Researcher: The target is Homologous-pairing protein 2 winged helix domain-containing protein.

Target sequence: MADSQANSVPRQPGEPPPEQVYAEMNPCEPYSVSNIVDTFEDTSRWTVQRRLNTLVEDGKISKKKHGENRVSYWIPK

Starting antibody Fv, numbered sequentially along each chain: VH: EVQLVESGGVLVKPGGSLKLSCAASGFTFSDHGMSWVRQTPEKRLEWVATILRKRGKQYYTDDVKGRFTVSRDNARNNLFLQMSHLRSEDTGIYYCSRSENRYGFDFWGRGTTLTVSS VL: DIQMTQSPTSLSVSVGETVTITCRISENVYNSLAWYQQKEGKSPQLLVYAASNLADGVPSRFSGSGSGTQYSLKINSLQSEDFGNYYCQHNFKRPLTFGGGTKVEIK

Backbone model:
């Protein structure tokens, strides 16, 4: 059952834009998808992954695949 | 119904310590980030601290880093703010709030008043 | 830190008038912007989230608009229960900051 108090927000919060994901990163520090997910309240792993992919495509961050399931992202110098 | 009830606000001398509590009910506490927001005597609102759900990652406004610690007890639905080295500028009404990343603070308690004065 | 400037600081208005409050922000917050109402002696209550969405239970006479670095709260046909203080707040990145407030009072 959803909360019944007036002036509440829906239980499913909206998706952060790529810039909000970027704002959680410090330059030259590596991040996993899980590291970024942990900085948000109710954002899905899928959403964060898509935002990181957008940031990579836009040239704002870099990524490196370390093995089959381990990827790091970082803001380059 | 969502309820947030703050307690512990009193008159304290500068340099003193105090722990504020917030009892939460009416929602699954462990699924939500929680924050402390204070209101100065001039009616300005200032974010103080946030503790995220589950892992309990903590964030603080610069003015309180090293002096305040936010914590939570998910088993008892309590949020806490441990304060030390209190200054007159810490005077205000302290609100417990439920926080969301893009939605801000959707529920607020009634507040507890802290006065830091000689 | 993201600076938020509300205008006007105060308004004297009559019931039935339309009010617009503006929040100017030092950088783009990508619609991560909320509005709160605080009636005298009460705690703040969320009115608008994500720039333009009304919180549940908020009357339709309230609306939020804007993007980028400038956002507005509009109250159409103001009612007697709408007098109080209004605050904008961004939740784009930490530290979270509030506008200085706008007092809406009876003329």
């Amino acid at each position: 059952m959803a909360d019944s108090q007036a002036n509440s927000v829906p239980r499913q919060p909206g998706e952060p834009p790529p810039e909000q994901v970027y704002a959680e990163m410090n330059p030259c520090e590596p991040y996993s998808v899980s590291n970024i997910v942990d900085t948000f309240e109710d954002t899905s792993r899928w959403t964060v992954q898509r935002r990181l992919n957008t940031l990579v495509e836009d040239g704002k961050i870099s990524k490196k695949k370390h093995g089959e399931n381990r990827v790091s992202y970082w803001i380059p110098k | 119904e969502v309820q947030l009830v703050e307690s512990g606000g009193v008159l304290v001398k500068p340099g003193g310590s105090l722990k504020l509590s917030c009892a939460a009910s009416g929602f699954t506490f462990s699924d939500h980030g929680m924050s402390w927001v204070r209101q100065t005597p001039e009616k300005r609102l200032e974010w103080v601290a946030t503790i995220l759900r589950k892992r309990g990652k903590q964030y603080y406004t610069d003015d309180v880093k090293g002096r305040f610690t936010v914590s939570r007890d998910n088993a008892r639905n309590n949020l806490f703010l441990q304060m030390s080295h209190l200054r007159s500028e810490d005077t205000g009404i302290y609100y417990c709030s439920r926080s969301e990343n893009r939605y801000g603070f959707d529920f607020w308690g009634r507040g507890t008043t802290l006065t830091v004065s000689s | 830190d993201i600076q938020m400037t509300q205008s006007p600081t105060s308004l004297s208005v009559s019931v039935g008038e339309t009010v617009t409050i503006t929040c100017r922000i030092s950088e783009n917050v990508y619609n991560s912007l909320a509005w709160y109402q605080q009636k005298e002696g009460k705690s703040p209550q969320l009115l608008v989230y994500a720039a333009s969405n009304l919180a549940d239970g908020v009357p339709s006479r309230f609306s939020g608009s804007g993007s980028g670095t400038q956002y507005s709260l509009k109250i159409n046909s103001l009612q007697s229960e709408d007098f109080g203080n209004y605050y904008c707040q961004h939740n784009f990145k930490r530290p979270l900051t509030f506008g200085g407030g706008t007092k809406v009072e009876i003329k």

Every structure and binding outcome discussed here is computed rather than measured.

What happens with heavy R98K and light F92V?

Modeller: Heavy Arg98 has no stable target contact, while light Phe92 rests against target Glu19, Gln20 and Ala23, its backbone hydrogen-bonding to Gln20. Computed binding goes down sharply. The valine only grazes target Gln20 and Ala23, and the lysine sits near target Arg11. Lost packing and charge repulsion may both contribute, and the starting design remains the parent sequence.

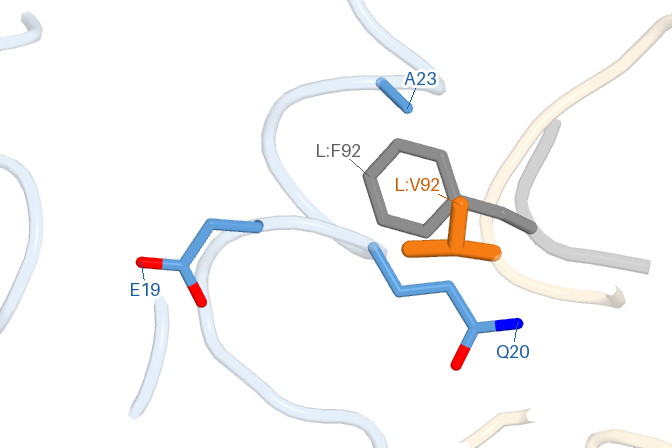
Light F92V beside target Glu19, Gln20 and Ala23, with the old side chain gray, the new one orange and target residues blue. Here and below, any dashes link polar atoms that lie close in one sampled model; the text counts only contacts that most of the models share.

Researcher: And heavy D106V with light A55R?

Modeller: Heavy Asp106 in CDR-H3 touches target Val9, and light Ala55 in CDR-L2 touches target Asn7. Computed binding is about level, so neither mutation is kept. Both positions lose contact, but new hydrogen bonds from CDR-H3 to target Gln20, Glu41 and Thr43 may compensate.

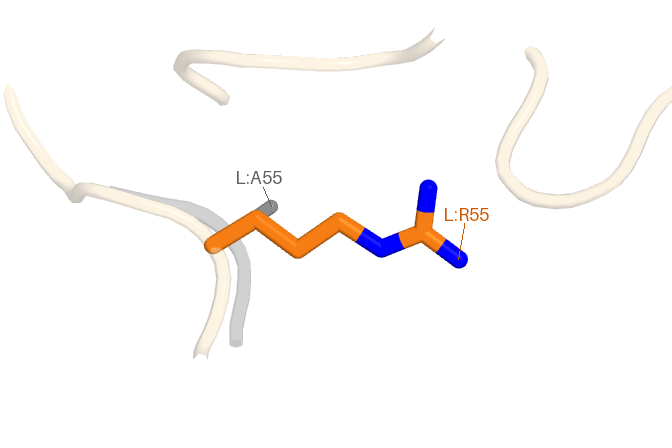
Light A55R, with the old binder laid onto the new pose and no target residue close enough to draw.

Researcher: What about heavy S99F with light D56K and F92L?

Modeller: Heavy Ser99 grazes target Glu41, light Asp56 pairs backbones with target Asn7 and Ser8, and light Phe92 covers the target helix around Gln20. This design underperforms in silico. Heavy Phe99 gains packing against target Glu41, but light Lys56 holds only target Ser8, and light Leu92 only target Gln20. Heavy Arg53 also loses its salt bridge to target Asp42, so the losses probably outweigh the gain.

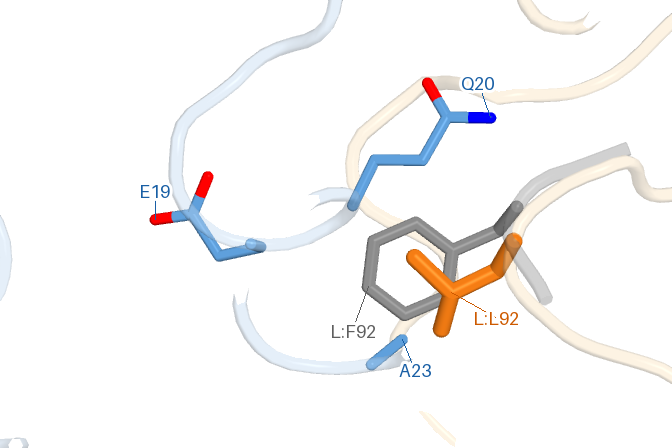
Light F92L with target Glu19, Gln20 and Ala23.

Researcher: How do heavy H32Y and light A55L fare?

Modeller: Heavy His32 in CDR-H1 just reaches target Glu41, and light Ala55 contacts target Asn7. The pair is expected to enhance affinity and enters the parent sequence. Heavy Tyr32 lies against target Arg11, and light Leu55 spans target Asn7 and Ser8. Heavy Asp106 adds a hydrogen bond to the backbone of target Val9. The larger side chains plausibly hold this target loop more snugly, though their effects cannot be separated.

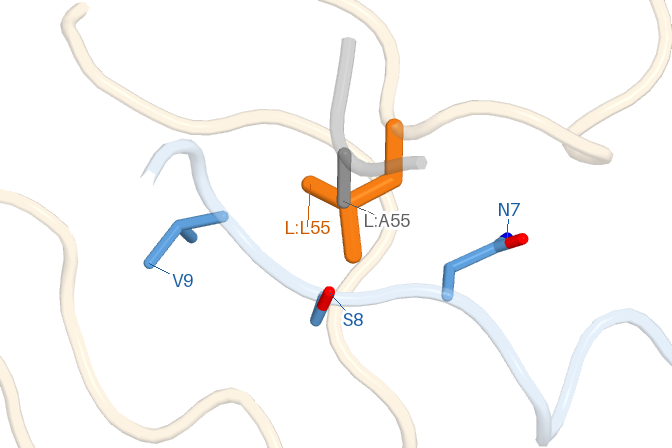
Light A55L with target Asn7, Ser8 and Val9.

Researcher: On that background, what do heavy T50S, light D56V and light N91S do?

Modeller: Heavy Thr50 has no lasting contact, light Asp56 now only brushes target Asn7, and the backbone of light Asn91 hydrogen-bonds to target Gln20. The design is comparable by the score and is not adopted. Heavy Ser50 and light Val56 remain peripheral, and light Ser91 keeps the bond, presumably because a backbone interaction can survive a change of side chain.

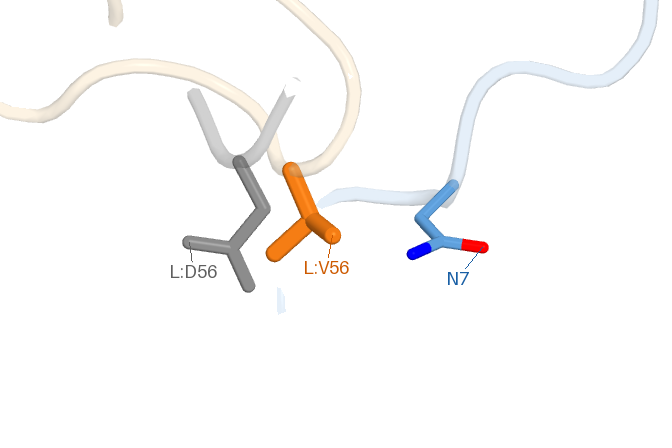
Light D56V near target Asn7.

Researcher: What follows from heavy Y32F, heavy N101D and light Y30K?

Modeller: Heavy Tyr32 contacts target Arg11, heavy Asn101 skims target Gly14, Glu41 and Asp42, and light Tyr30 in CDR-L1 leans on target Glu19. This design is far inferior by the score. Heavy Phe32 retains its contact, and light Lys30 forms a salt bridge with target Glu19. Heavy Asp101 hydrogen-bonds along target Glu41 to Thr43, but brings a negative charge beside Asp42. That repulsion may cost more than the new bonds return.

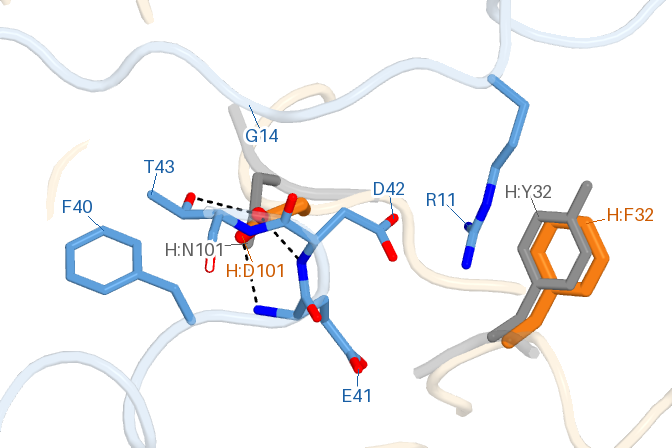
Heavy N101D and Y32F with target residues including Arg11, Glu41, Asp42 and Thr43.

Researcher: Consider heavy F107L with light Y30F and K93Y.

Modeller: Heavy Phe107 lies along target Ala6, Asn7 and Ser8, while light Tyr30 and Lys93 touch target Glu19 and Ala23, respectively. Computed binding goes down. Both light replacements keep their partners, but heavy Leu107 loses steady contact, and light Phe92 slips off target Ala23. Leucine may lack the broad surface that phenylalanine offers the target loop.

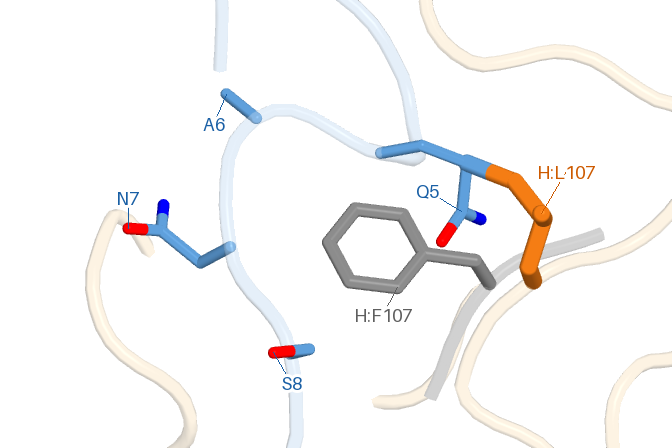
Heavy F107L with target Gln5, Ala6, Asn7 and Ser8.

Researcher: What of heavy R53Y, heavy R102F and light Y49D?

Modeller: Heavy Arg53 in CDR-H2 hydrogen-bonds to target Glu41 and forms a salt bridge with target Asp42. Heavy Arg102 brushes target Gln20, and light Tyr49, a framework residue, covers target Val9 and Pro10. The design underperforms badly in silico, and its placement is too uncertain to assign contacts. Removing positive charges that face an acidic target, while putting aspartate against nonpolar residues, could explain this.

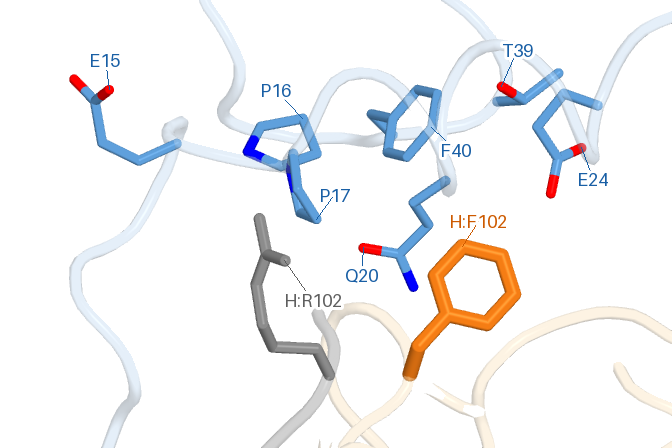
Heavy R102F with target residues including Gln20, Glu24, Thr39 and Phe40.

Researcher: And heavy D106N with light F92P?

Modeller: Heavy Asp106 touches target Ser8 and Val9 and bonds to the latter's backbone, while light Phe92 covers target Glu19, Gln20 and Ala23. These mutations are expected to reduce affinity greatly. The pose shifts, leaving heavy Asn106 without steady contact and light Pro92 against target Gly14 and Glu15, though still bonded to Gln20. Heavy Phe107 releases target Asn7 and Ser8. New contacts with target Glu24 apparently cannot replace the original grip.

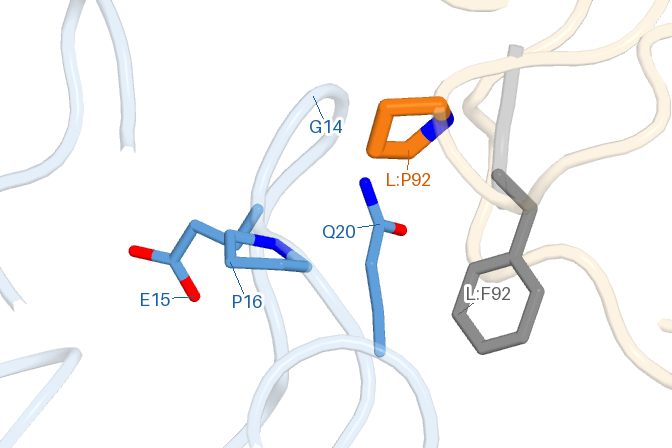
Light F92P with target Gly14, Glu15, Pro16 and Gln20, the old binder laid onto the new pose.

Researcher: How about heavy Y59L with light S32A and Y49F?

Modeller: Heavy Tyr59 lightly touches target Asp38 and Thr39, light Ser32 grazes target Gln20, and light Tyr49 rests on target Val9 and Pro10. The result is inferior by the score. Light Phe49 preserves the packing, and the other two positions lose their faint contacts. Such small changes do not clearly explain the decline.

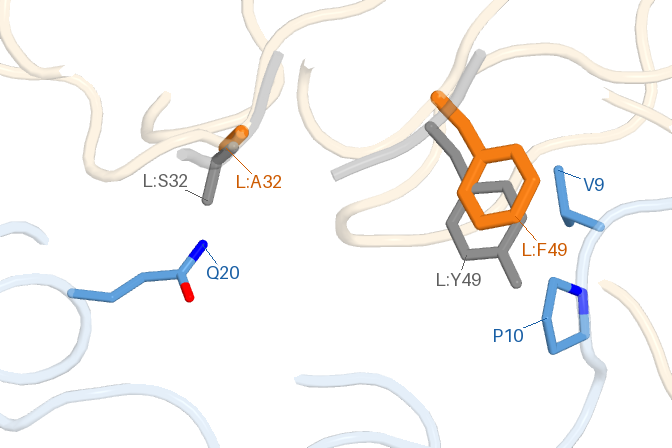
Light Y49F and S32A with target Val9, Pro10 and Gln20.

Researcher: What do heavy L52S and light Y30P give?

Modeller: Heavy Leu52 sits against target Thr39 and Glu41, and light Tyr30 against target Glu19. Computed binding goes down. The proline keeps its partner, but the serine reaches only target Glu41. Hydrogen bonds from heavy Gly33 to target Glu41 and from light Arg94 to target Thr39 also disappear, suggesting that leucine's bulk helps seat this region.

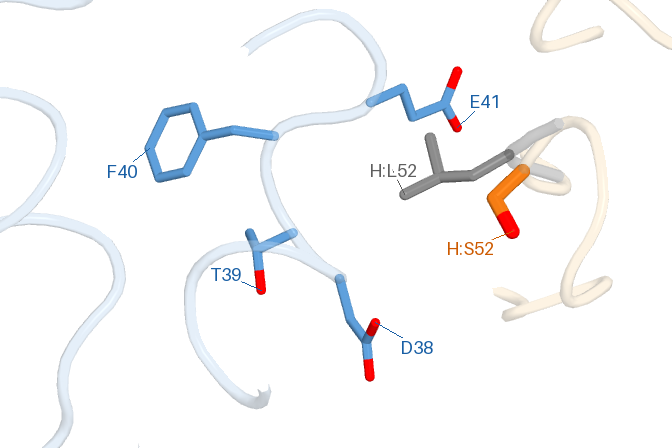
Heavy L52S with target Asp38, Thr39, Phe40 and Glu41.

Researcher: Take heavy Y103T, heavy D106L and light F92I.

Modeller: Heavy Tyr103 and Asp106 both contact target Val9, the aspartate also touching target Ser8, while light Phe92 lies on the target helix. The design is far inferior by the score, and no reliable binding arrangement emerges. Disturbing the loop and helix contacts together may leave too little to anchor the antibody.

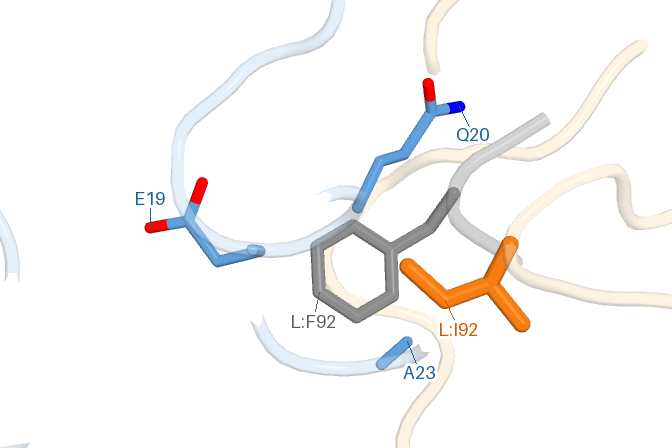
Light F92I with target Glu19, Gln20 and Ala23.

Researcher: What happens with heavy Y32M and light Y30G?

Modeller: These tyrosines meet target Arg11 and Glu19, respectively. Computed binding goes down steeply. Neither replacement holds a stable contact, and light Leu55 loses target Ser8. Flexible methionine and glycine, which has no side chain, probably cannot reproduce the flat surfaces of the rings.

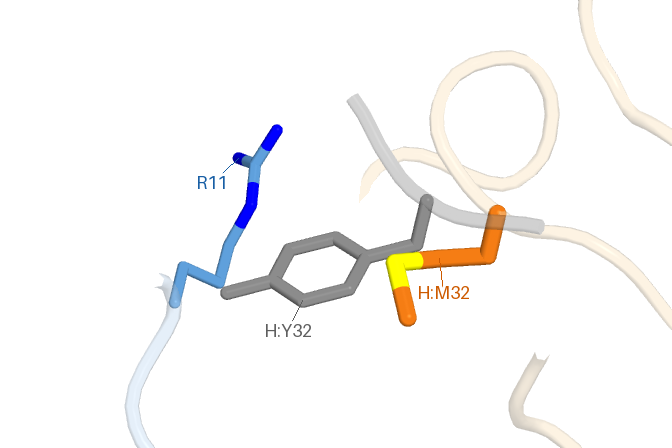
Heavy Y32M near target Arg11.

Researcher: And light L55Y with light F92Y?

Modeller: Light Leu55 contacts target Asn7 and Ser8, and light Phe92 contacts target Glu19, Gln20 and Ala23. The pair is expected to reduce affinity substantially. There is no trustworthy pose to explain why, although a bulkier ring at one site or an added hydroxyl at the other might fit poorly.

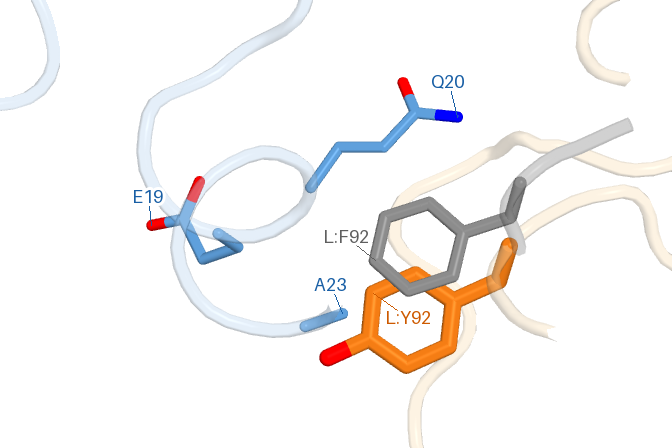
Light F92Y with target Glu19, Gln20 and Ala23.

Researcher: How does heavy R53Y fare alongside heavy D106E and light F92L?

Modeller: Heavy Arg53 engages target Glu41 and Asp42, heavy Asp106 holds target Ser8 and Val9, and light Phe92 covers the helix. This design underperforms by a wide margin in silico. Heavy Tyr53 makes hydrogen bonds but cannot form the salt bridge, heavy Glu106 keeps only target Val9, and light Leu92 misses target Glu19. Light Arg94 also loses its salt bridge to target Glu24, so weaker charge pairing and packing are both plausible causes.

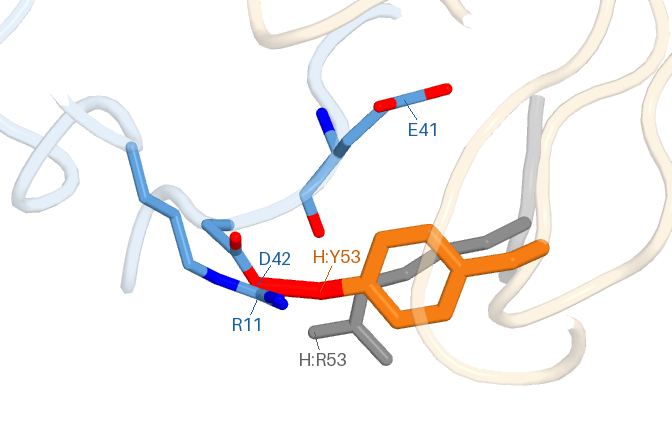
Heavy R53Y with target Arg11, Glu41 and Asp42.

Researcher: What about heavy R55K, Y103F and G104Y?

Modeller: Heavy Arg55 forms a salt bridge with target Asp38, heavy Tyr103 touches target Val9, and heavy Gly104 has no regular partner. The design outperforms the parent sequence in silico and replaces it. Heavy Lys55 keeps the bridge, heavy Phe103 has no steady contact, and heavy Tyr104 only grazes target Val9, which hardly explains the gain. The benefit may be indirect: heavy Arg53 adds a salt bridge to target Glu41, and the backbone of heavy Asp31 bonds to target Arg11, although some other contacts lapse.

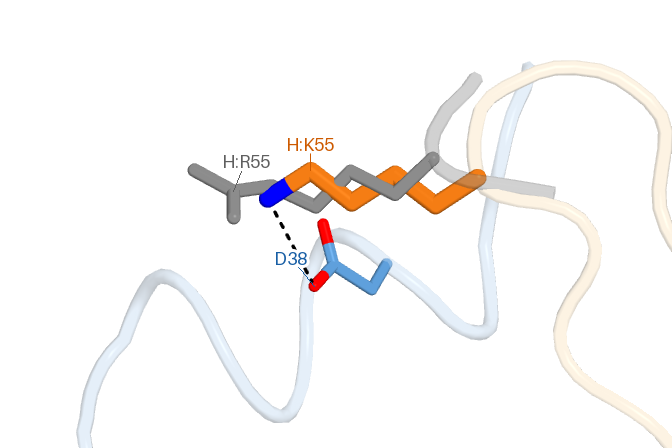
Heavy R55K beside target Asp38.

Researcher: From there, what do heavy K57R, heavy N101Y and light R94K do?

Modeller: Heavy Lys57 brushes target Thr39, heavy Asn101 now bonds to the backbone of target Pro10, and light Arg94 pairs with target Glu24. Computed binding goes down sharply. Heavy Arg57 bonds to target Thr39 and light Lys94 keeps its salt bridge, but heavy Tyr101 moves to target Gly14 and Asp42. Neighbouring heavy Arg102 loses target Glu24 and Thr39, perhaps because the large ring rearranges CDR-H3.

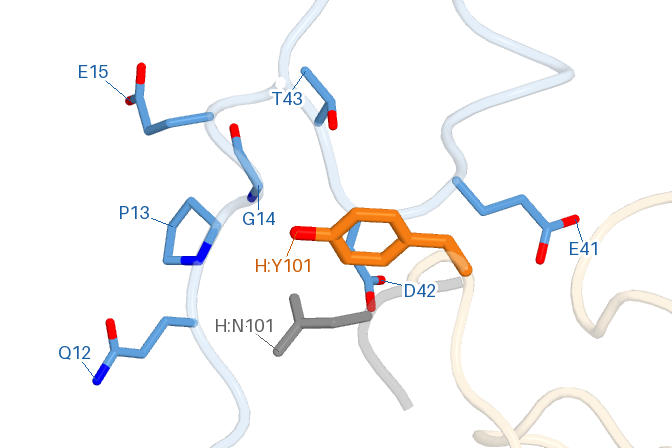
Heavy N101Y with target residues including Gly14 and Asp42, the old binder laid onto the new pose.

Researcher: And heavy Y59N with light Y49F and F92L?

Modeller: Heavy Tyr59 skims target Thr39, light Tyr49 covers target Val9 and Pro10, and light Phe92 contacts target Glu19 and Gln20. The design is far inferior by the score. Heavy Asn59 has no steady contact, and light Phe49 packs as before. Light Leu92 loses target Glu19 and the hydrogen bond to target Gln20, again suggesting a poorer fit on the helix.

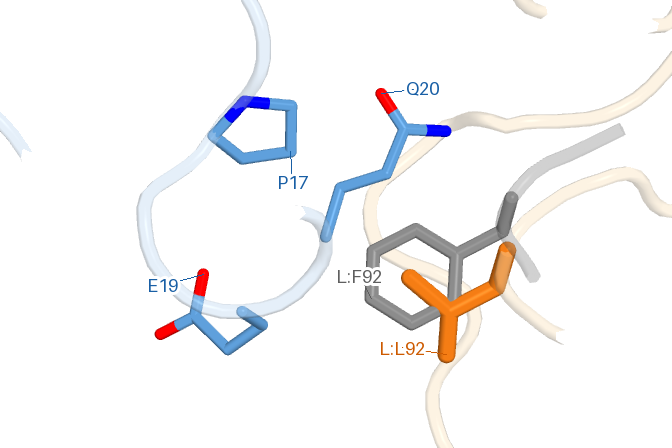
Light F92L with target Pro17, Glu19 and Gln20.

Researcher: Which design is best overall?

Modeller: The one carrying heavy H32Y, R55K, Y103F and G104Y with light A55L. It far outperforms the starting antibody in silico, and its interface is predicted with confidence.

Final sequence: VH: EVQLVESGGVLVKPGGSLKLSCAASGFTFSDYGMSWVRQTPEKRLEWVATILRKKGKQYYTDDVKGRFTVSRDNARNNLFLQMSHLRSEDTGIYYCSRSENRFYFDFWGRGTTLTVSS VL: DIQMTQSPTSLSVSVGETVTITCRISENVYNSLAWYQQKEGKSPQLLVYAASNLLDGVPSRFSGSGSGTQYSLKINSLQSEDFGNYYCQHNFKRPLTFGGGTKVEIK

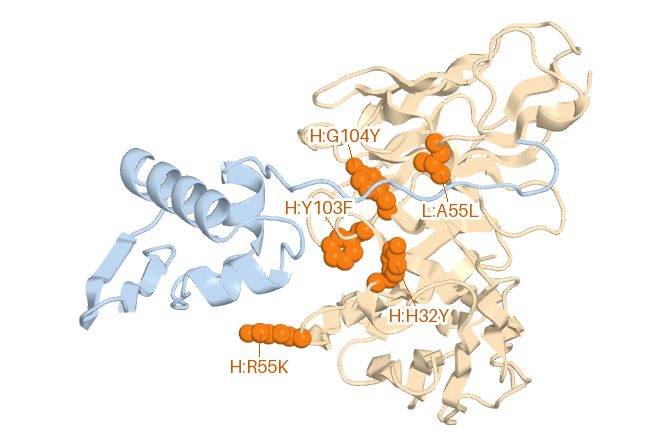
The final complex, with the target pale blue, the binder pale orange and side chains that differ from the start as orange spheres.

Researcher: What does this target want from a binder?

Modeller: The predictions favor a hold on three regions, though mutations always come in combination, so individual preferences are inferences. Target Asp38, Glu41 and Asp42 suit positive side chains, namely heavy Arg53 and lysine or arginine at heavy 55, supported by nonpolar heavy Leu52.

The target loop from Asn7 to Arg11 suits packing by light Leu55, light Tyr49 and heavy Phe107, with heavy Asp106 and Asn101 bonding to its backbone and heavy Glu100 pairing with its arginine. Tyrosine is the favored choice at heavy 32.

The target helix from Glu19 to Glu24 suits the rings of light Tyr30 and Phe92, with light Arg94 and heavy Arg102 meeting Glu24. Every design that replaces either ring has lower computed binding, even when the substitute is aromatic. The predictions therefore favor keeping both, preserving the positive charges that face target acids, and avoiding an acidic or bulky residue at heavy 101.